Adenylate kinase, here from a bacterium of the PVC group, posed a mixed chemical problem. The site set a cluster of arginines beside acidic residues and scattered hydrophobic side chains, so a binder had to accommodate both signs of charge along with nonpolar surface. All structures and outcomes described here were computed rather than measured, and real binding may differ.

Target sequence: MNVIVLLGPPGAGKGTVADALTKRGVHHISTGDMLRQEIREGTKLGLRSKDKLNHGLFADDTDVITMVTDYLMAQKLDDLVLFDGFPRTLVQAEKLAELTQTTHIHLTTVLRLKCPDQVLLGRLSGRRTCVSCGAVYHDLFSPPDVHGRCDHDGGALAQRVDDEPATVKRRLDVYNRLTRPLVDYYRETKMLHEIDASRSSEEVRSDVLLKVKEFLP

Starting minibinder, 66 residues: DEDLEIYRRHIEEFKERAAAGGRGSRAAARWARIMEERQDPEAIEQFFELLEQAGSTDDILDPSED

Backbone model:
């Protein structure tokens, strides 16, 4: 089993990368999706995590590592898997490294999406979201047919608080504190490939596919 | 400070989503209550860490529907 790790700040285009790889048969893994499945299935981890969410908490490193480990042991040896949102801490990264030394799991590639903060702020500042269906627009790059209205249901479009410049700066501070150490960690392992994510979605997609071409199904 | 101000704007947005009654409105009401009860620096930092981990407030509000 070969693993690709995806790292990038908010607004860098991780979803575009994940979609491109999924269309090539890569199995996309989100820790959020795995946690939601545990909750739906009523597992011990799912019930504990649901209780934590009801109190404004999220799964700790131990729960995330257990969840990911169990998932990976159930996969076929020839699968190619993209991790999105794991690892997010050095503790999680060190555990993944331990798994790759003791199991059939091989970390082949770490993709880091690089984007200047001003570009990220610009992308998020123009983002508009339908309050009814959640459809996403951008004032400059992907505007609705009617200003301020969703094309799907006519709902109002709004800037979410998580996209406001002050919030985005705070989110970037969190990313830089938690994820930047992972970039340095993986650079030392020689698996890190940096992708210029300030470019168009098509250019980013092409560069990603080129970097992982030898591992694609 | 600026962090507390941003945090409180998130509380108000969740109250608005709860009042709207759409998808995630029950989770929004729960989060607004939790966040009003805890406005200390540790709670604020935990929220922004959760937001970055989830990717958006939509992913926080309805994780079972994504």
């Amino acid at each position: 089993m070969n693993v690709i790790v995806l790292l990038g700040p908010p607004g860098a285009g991780k979803g575009t990368v994940a979609d491109a790889l999924t269309k090539r048969g890569v199995h996309h893994i989100s820790t959020g999706d795995m946690l939601r499945q545990e909750i739906r299935e009523g597992t011990k981890l799912g019930l504990r995590s649901k209780d934590k969410l009801n109190h404004g908490l999220f799964a700790d490193d131990t729960d995330v590592i257990t969840m990911v480990t169990d998932y990976l042991m159930a996969q076929k040896l020839d699968d190619l898997v993209l991790f999105d949102g794991f690892p997010r801490t050095l503790v999680q990264a060190e555990k993944l490294a331990e798994l790759t030394q003791t199991t059939h799991i091989h970390l082949t590639t770490v993709l880091r999406l690089k984007c200047p903060d001003q570009v990220l702020l610009g992308r998020l500042s123009g983002r508009r979201t339908c309050v009814s269906c959640g459809a996403v627009y951008h004032d400059l790059f992907s505007p609705p047919d009617v200003h301020g209205r969703c094309d799907h249901d006519g709902g109002a479009l709004a800037q979410r608080v998580d996209d406001e410049p002050a919030t985005v700066k705070r989110r970037l501070d969190v990313y830089n504190r938690l994820t930047r150490p992972l970039v340095d960690y993986y650079r030392e392992t020689k698996m890190l490939h940096e992708i210029d994510a300030s470019r168009s979605s098509e250019e980013v997609r092409s560069d990603v596919l080129l970097k992982v071409k030898e591992f694609l199904p | 400070d600026e962090d507390l101000e941003i945090y409180r704007r998130h509380i108000e947005e969740f109250k608005e989503r709860a009042a709207a009654g759409g998808r995630g409105s029950r989770a929004a009401a729960r989060w607004a209550r939790i966040m009003e009860e805890r406005q200390d620096p540790e709670a604020i930092e935990q929220f922004f860490e959760l937001l970055e981990q989830a990717g958006s407030t939509d992913d926080i509000l309805d994780p079972s529907e994504d």

Each step was compared with the template, the best design up to that point.

## Step 1: F48L/Q53F

The predicted effect of F48L/Q53F was much weaker binding, and the starting design remained the template. In binder helix 3, F48 had rested on target R170, and Q53 on target F58 and R88. The variant could not be placed reliably on the target. Losing either an aromatic face or a polar amide beside an arginine may have been costly, but the two were not separated.

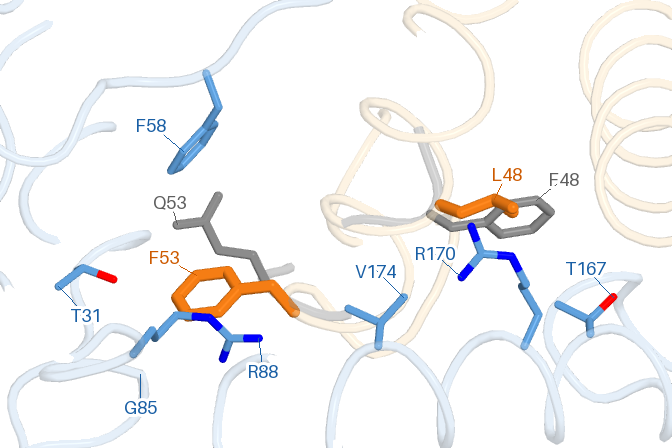
F48L/Q53F laid onto the earlier pose, with old side chains gray, new ones orange, and target residues including F58, R88 and R170 blue. Throughout, dashed lines are the polar contacts of just the one model drawn; the text goes by what most predictions agree on, which may be fewer bonds.

## Step 2: E13M/E45Q

Once E13M/E45Q was made, the predicted interaction was severely undermined, and the pair was dropped. E13, in binder helix 1, had touched target V161 and hydrogen-bonded to its backbone, while lying near the like charge of target D162. E45, in helix 3, had formed a salt bridge with target R177. Both substitutions removed a negative charge, but neither could be singled out, and no dependable complex emerged.

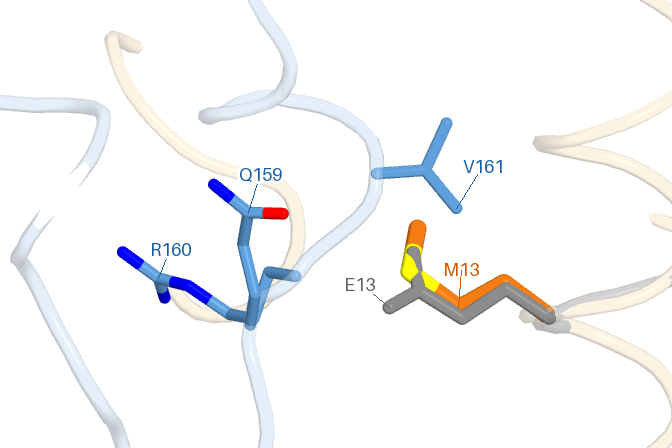
E13M laid onto the earlier pose, near target Q159, R160 and V161.

## Step 3: R9V

When introduced into helix 1, R9V greatly impaired modelled binding and was discarded. Binder R9 had lain against target V161 and paired with target E164. The variant's position was uncertain, but a short, uncharged valine presumably could not replace a side chain offering both reach and a positive tip.

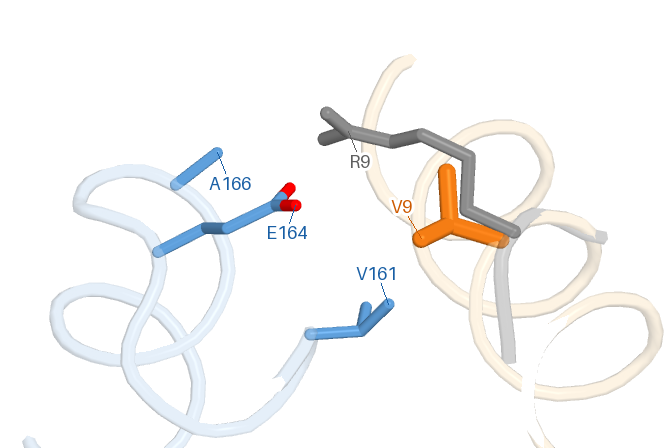
R9V laid onto the earlier pose, near target V161, E164 and A166.

## Step 4: F48R

Variant F48R was predicted to lower affinity sharply, leaving the template unchanged. It replaced the ring against target R170 with a positive charge, and no reliable binding mode was found. Repulsion may have contributed, though loss of the aromatic contact would fit both this result and step 1.

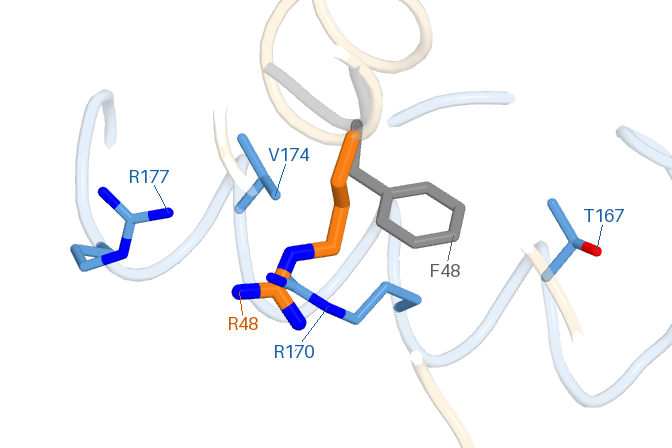
F48R laid onto the earlier pose, near target R170, V174 and R177.

## Step 5: E13W/E65Q

Under E13W/E65Q, computed binding was better, and this variant became the template. W13 kept the contact with target V161, giving up the backbone hydrogen bond but removing the negative charge near target D162. Position 65, in the binder's terminal loop, had no consistent contact before or after. Elsewhere, binder R9 gained packing against target E164 and binder D62 against target R36, while binder E52 lost its salt bridge to target R171.

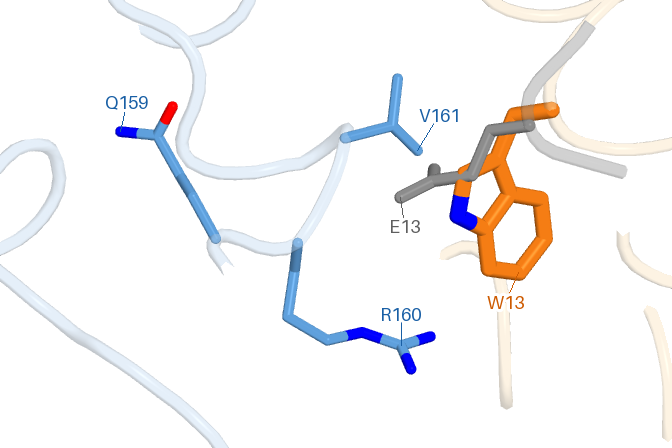
E13W beside target Q159, R160 and V161.

## Step 6: Q65E

The predicted change in binding for Q65E was negligible, so the template kept Q65. Neither residue engaged the target steadily. Because this reversal left E13W as the only difference from the start, it pointed to the tryptophan as the source of the previous gain.

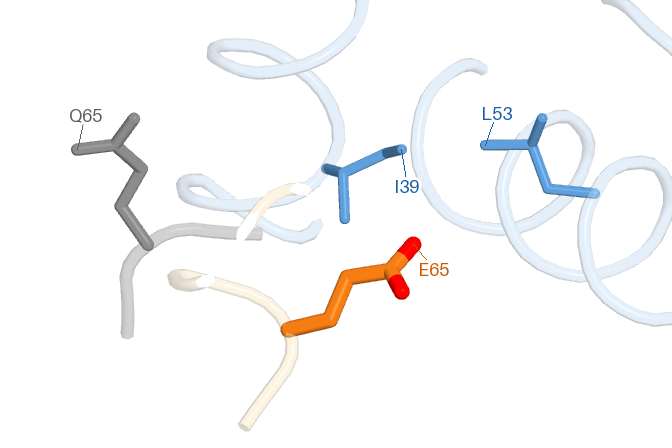
Q65E with target I39 and L53, the old binder laid onto the new pose.

## Step 7: Q65D

Q65D was expected to leave binding neither stronger nor weaker, and was not kept. Where Q65 had lacked a stable partner, D65 just grazed target K50 and N54. So marginal a contact apparently added little, even with an opposite charge nearby.

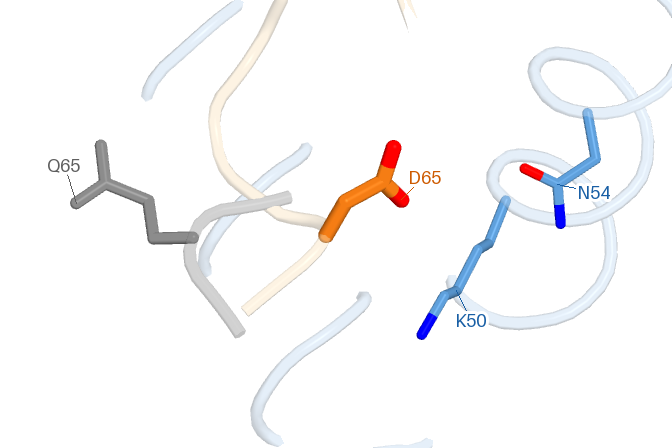
Q65D with target K50 and N54, the old binder laid onto the new pose.

## Step 8: I6L

Once I6L was made in helix 1, the modelled interaction stayed about the same, and the template retained I6. Leucine preserved the packing against target A166 and T167 and also reached R170. However, binder R9 lost its packing against target E164, and the backbone of binder E52 lost its hydrogen bond to target R88. These changes may have cancelled out.

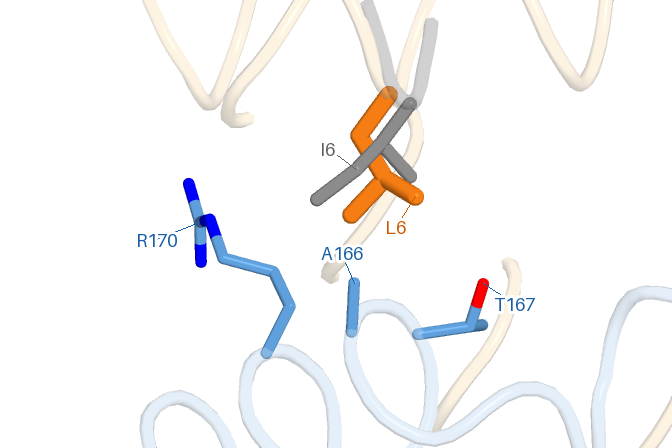
I6L beside target A166, T167 and R170.

## Step 9: E52D

When introduced into helix 3, E52D improved predicted binding and was carried forward. E52 had touched target V174 and Y175 and hydrogen-bonded through its backbone to target R88. D52 gave up Y175, kept the other contacts, and added a salt bridge with R88. Aspartate is one methylene shorter than glutamate, which probably put the same charge in a better place.

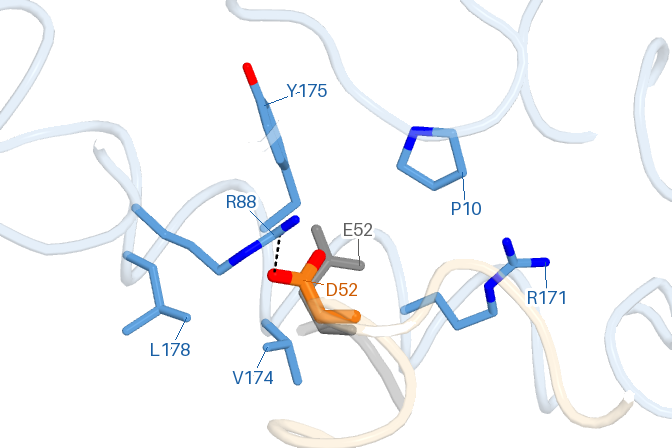
E52D among target residues including R88, V174 and Y175.

## Step 10: W13H

Variant W13H was computed to be strongly affinity-lowering and was rejected. W13 had leaned on target V161, whereas the histidine variant had no trustworthy placement. Histidine also lacks the original negative charge, so relief of repulsion alone seemed insufficient to explain the benefit of tryptophan. Its large nonpolar surface probably mattered.

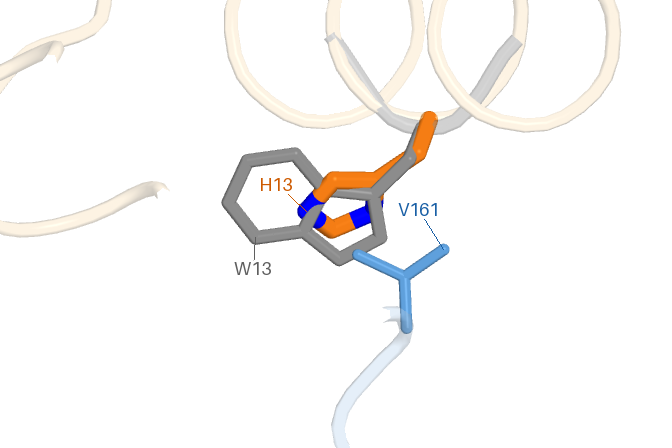
W13H laid onto the earlier pose, beside target V161.

## Step 11: E49K

Under E49K, predicted binding was far worse, and the template stood. E49, in binder helix 3, had formed a salt bridge with target R177. The new contacts could not be established, but reversing the charge plausibly turned that attraction into repulsion.

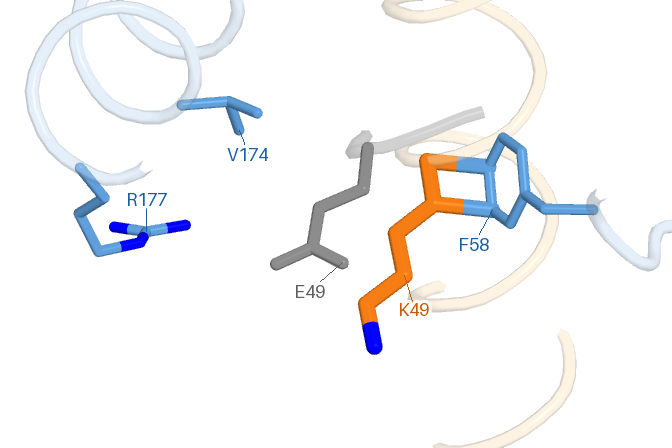
E49K with target F58, V174 and R177.

## Step 12: E45L/D62G

The computed change for E45L/D62G was a large decrease in binding, and neither substitution was kept. In the template, E45 bridged target R170 and R177, while D62 in helix 4 touched target R36. The variant gave no convincing complex. Leucine cannot form salt bridges and glycine tends to loosen helices, so either could have been responsible.

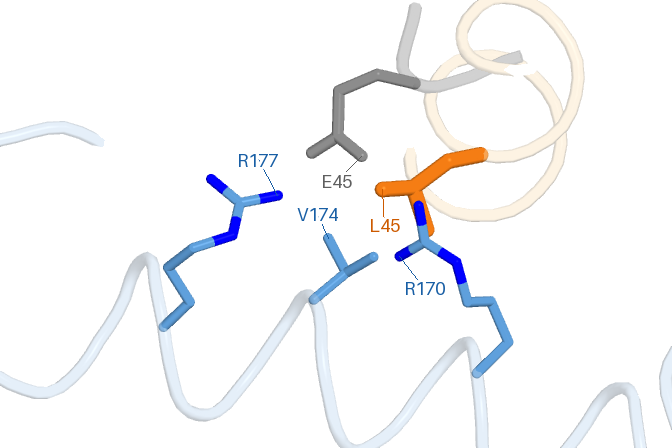
E45L laid onto the earlier pose, near target R170, V174 and R177.

## Step 13: D3P

The predicted effect of D3P was far weaker binding, so D3 stayed. Near the start of binder helix 1, it had made both packing contact and a salt bridge with target R170. The variant's docking was unresolved. Proline removed the charge and may also have disturbed the first helical turn.

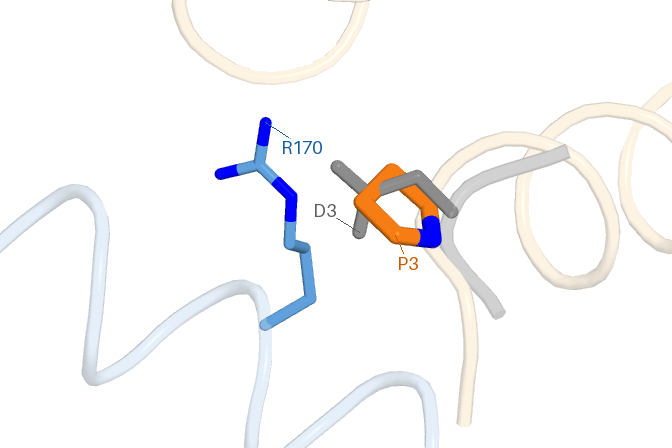
D3P laid onto the earlier pose, beside target R170.

## Step 14: D52M/T57N

Once D52M/T57N was made, the predicted interaction was greatly weakened, and the pair was set aside. M52 lay against target V174, Y175 and L178 but lost the salt bridge and backbone hydrogen bond to R88. In helix 4, T57 had touched target V161 and D162, hydrogen-bonding to D162 through both backbone and side chain; N57 held no lasting contact. Binder E49 gained packing against target L178, while binder R9 lost its packing against target E164. The added nonpolar contact apparently could not repay the lost polar bonds, though each substitution's share was unknown.

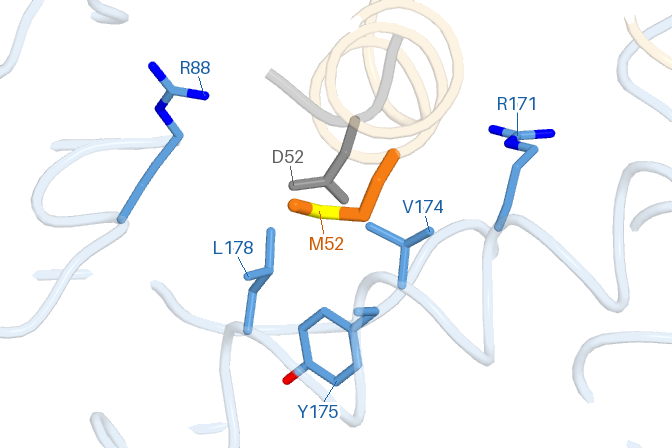
D52M among target residues including R88, V174, Y175 and L178.

## Step 15: P63L

When introduced into helix 4, P63L improved modelled binding and entered the template. P63 had touched target R36 in the starting design but by now had no regular partner. L63 settled against target L35 and R36. The backbone of binder Q65 gained a hydrogen bond to target K50, while that of binder G55 lost one to target R171. Leucine's greater nonpolar reach probably helped, and removing proline may have let the tail adjust.

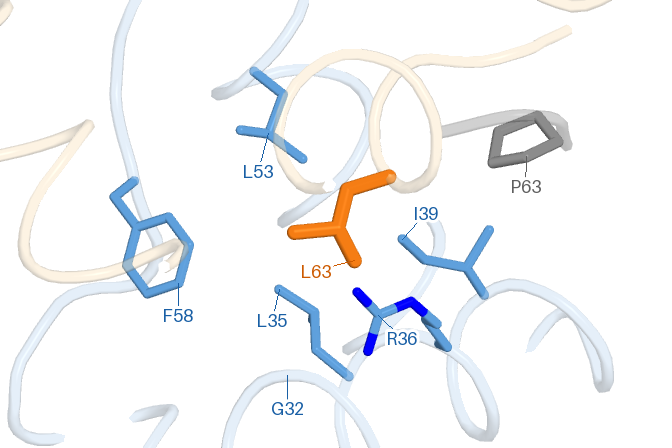
P63L near target L35, R36 and I39, the old binder laid onto the new pose.

## Step 16: Q53Y

Variant Q53Y was predicted to preserve affinity and was not adopted. Like glutamine, tyrosine sat against target F58 and R88, and its backbone added a hydrogen bond to R88. Binder I34 also gained contact with target N54, and binder L50 with target L53. The contacts did not explain why these additions brought no clear benefit.

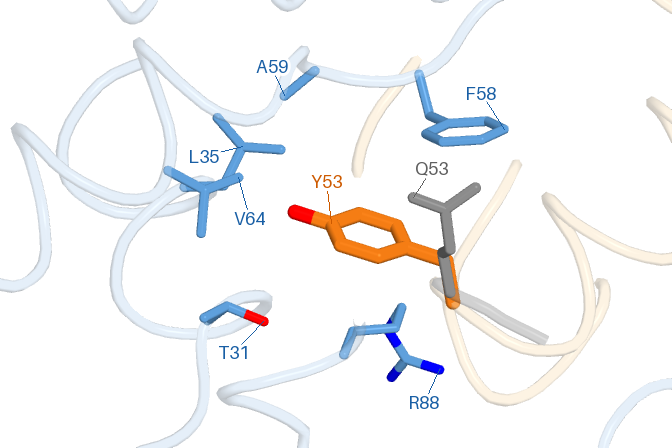
Q53Y among target residues including L35, F58 and R88.

## What the predictions favored

The best design carried E13W/E52D/P63L/E65Q. It had a confidently modelled interface and was predicted to bind far better than the start.

Final sequence: DEDLEIYRRHIEWFKERAAAGGRGSRAAARWARIMEERQDPEAIEQFFELLDQAGSTDDILDLSQD

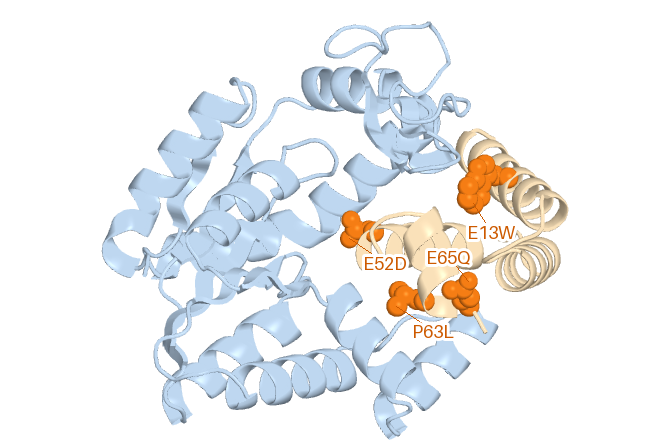
The final complex, with the target pale blue, the binder pale orange, and side chains that differ from the start as orange spheres.

The predictions favored acidic binder residues facing the target's arginines: D3 at R170, E45 at R170 and R177, E49 at R177, and the short D52 at R88. Binder D59 and D62 also paired with target R36, though neither was tested alone. The target's acidic stretch called for different partners, with the long, positive binder R9 at E164 and the hydrogen-bonding binder T57 at D162.

Nonpolar bulk was favored at particular spots: binder W13 on target V161, binder L63 on target L35 and R36, and the ring of binder F48 on target R170. The alternatives tried singly at binder positions 6, 53 and 65 made little predicted difference, even when they added contacts. The changes to avoid, by these predictions, were positive charges at binder positions 48 and 49, a small ring at 13, and any of the tested replacements that gave up a salt bridge at 3, 9, 45 or 52, although the last two were lost only in double substitutions.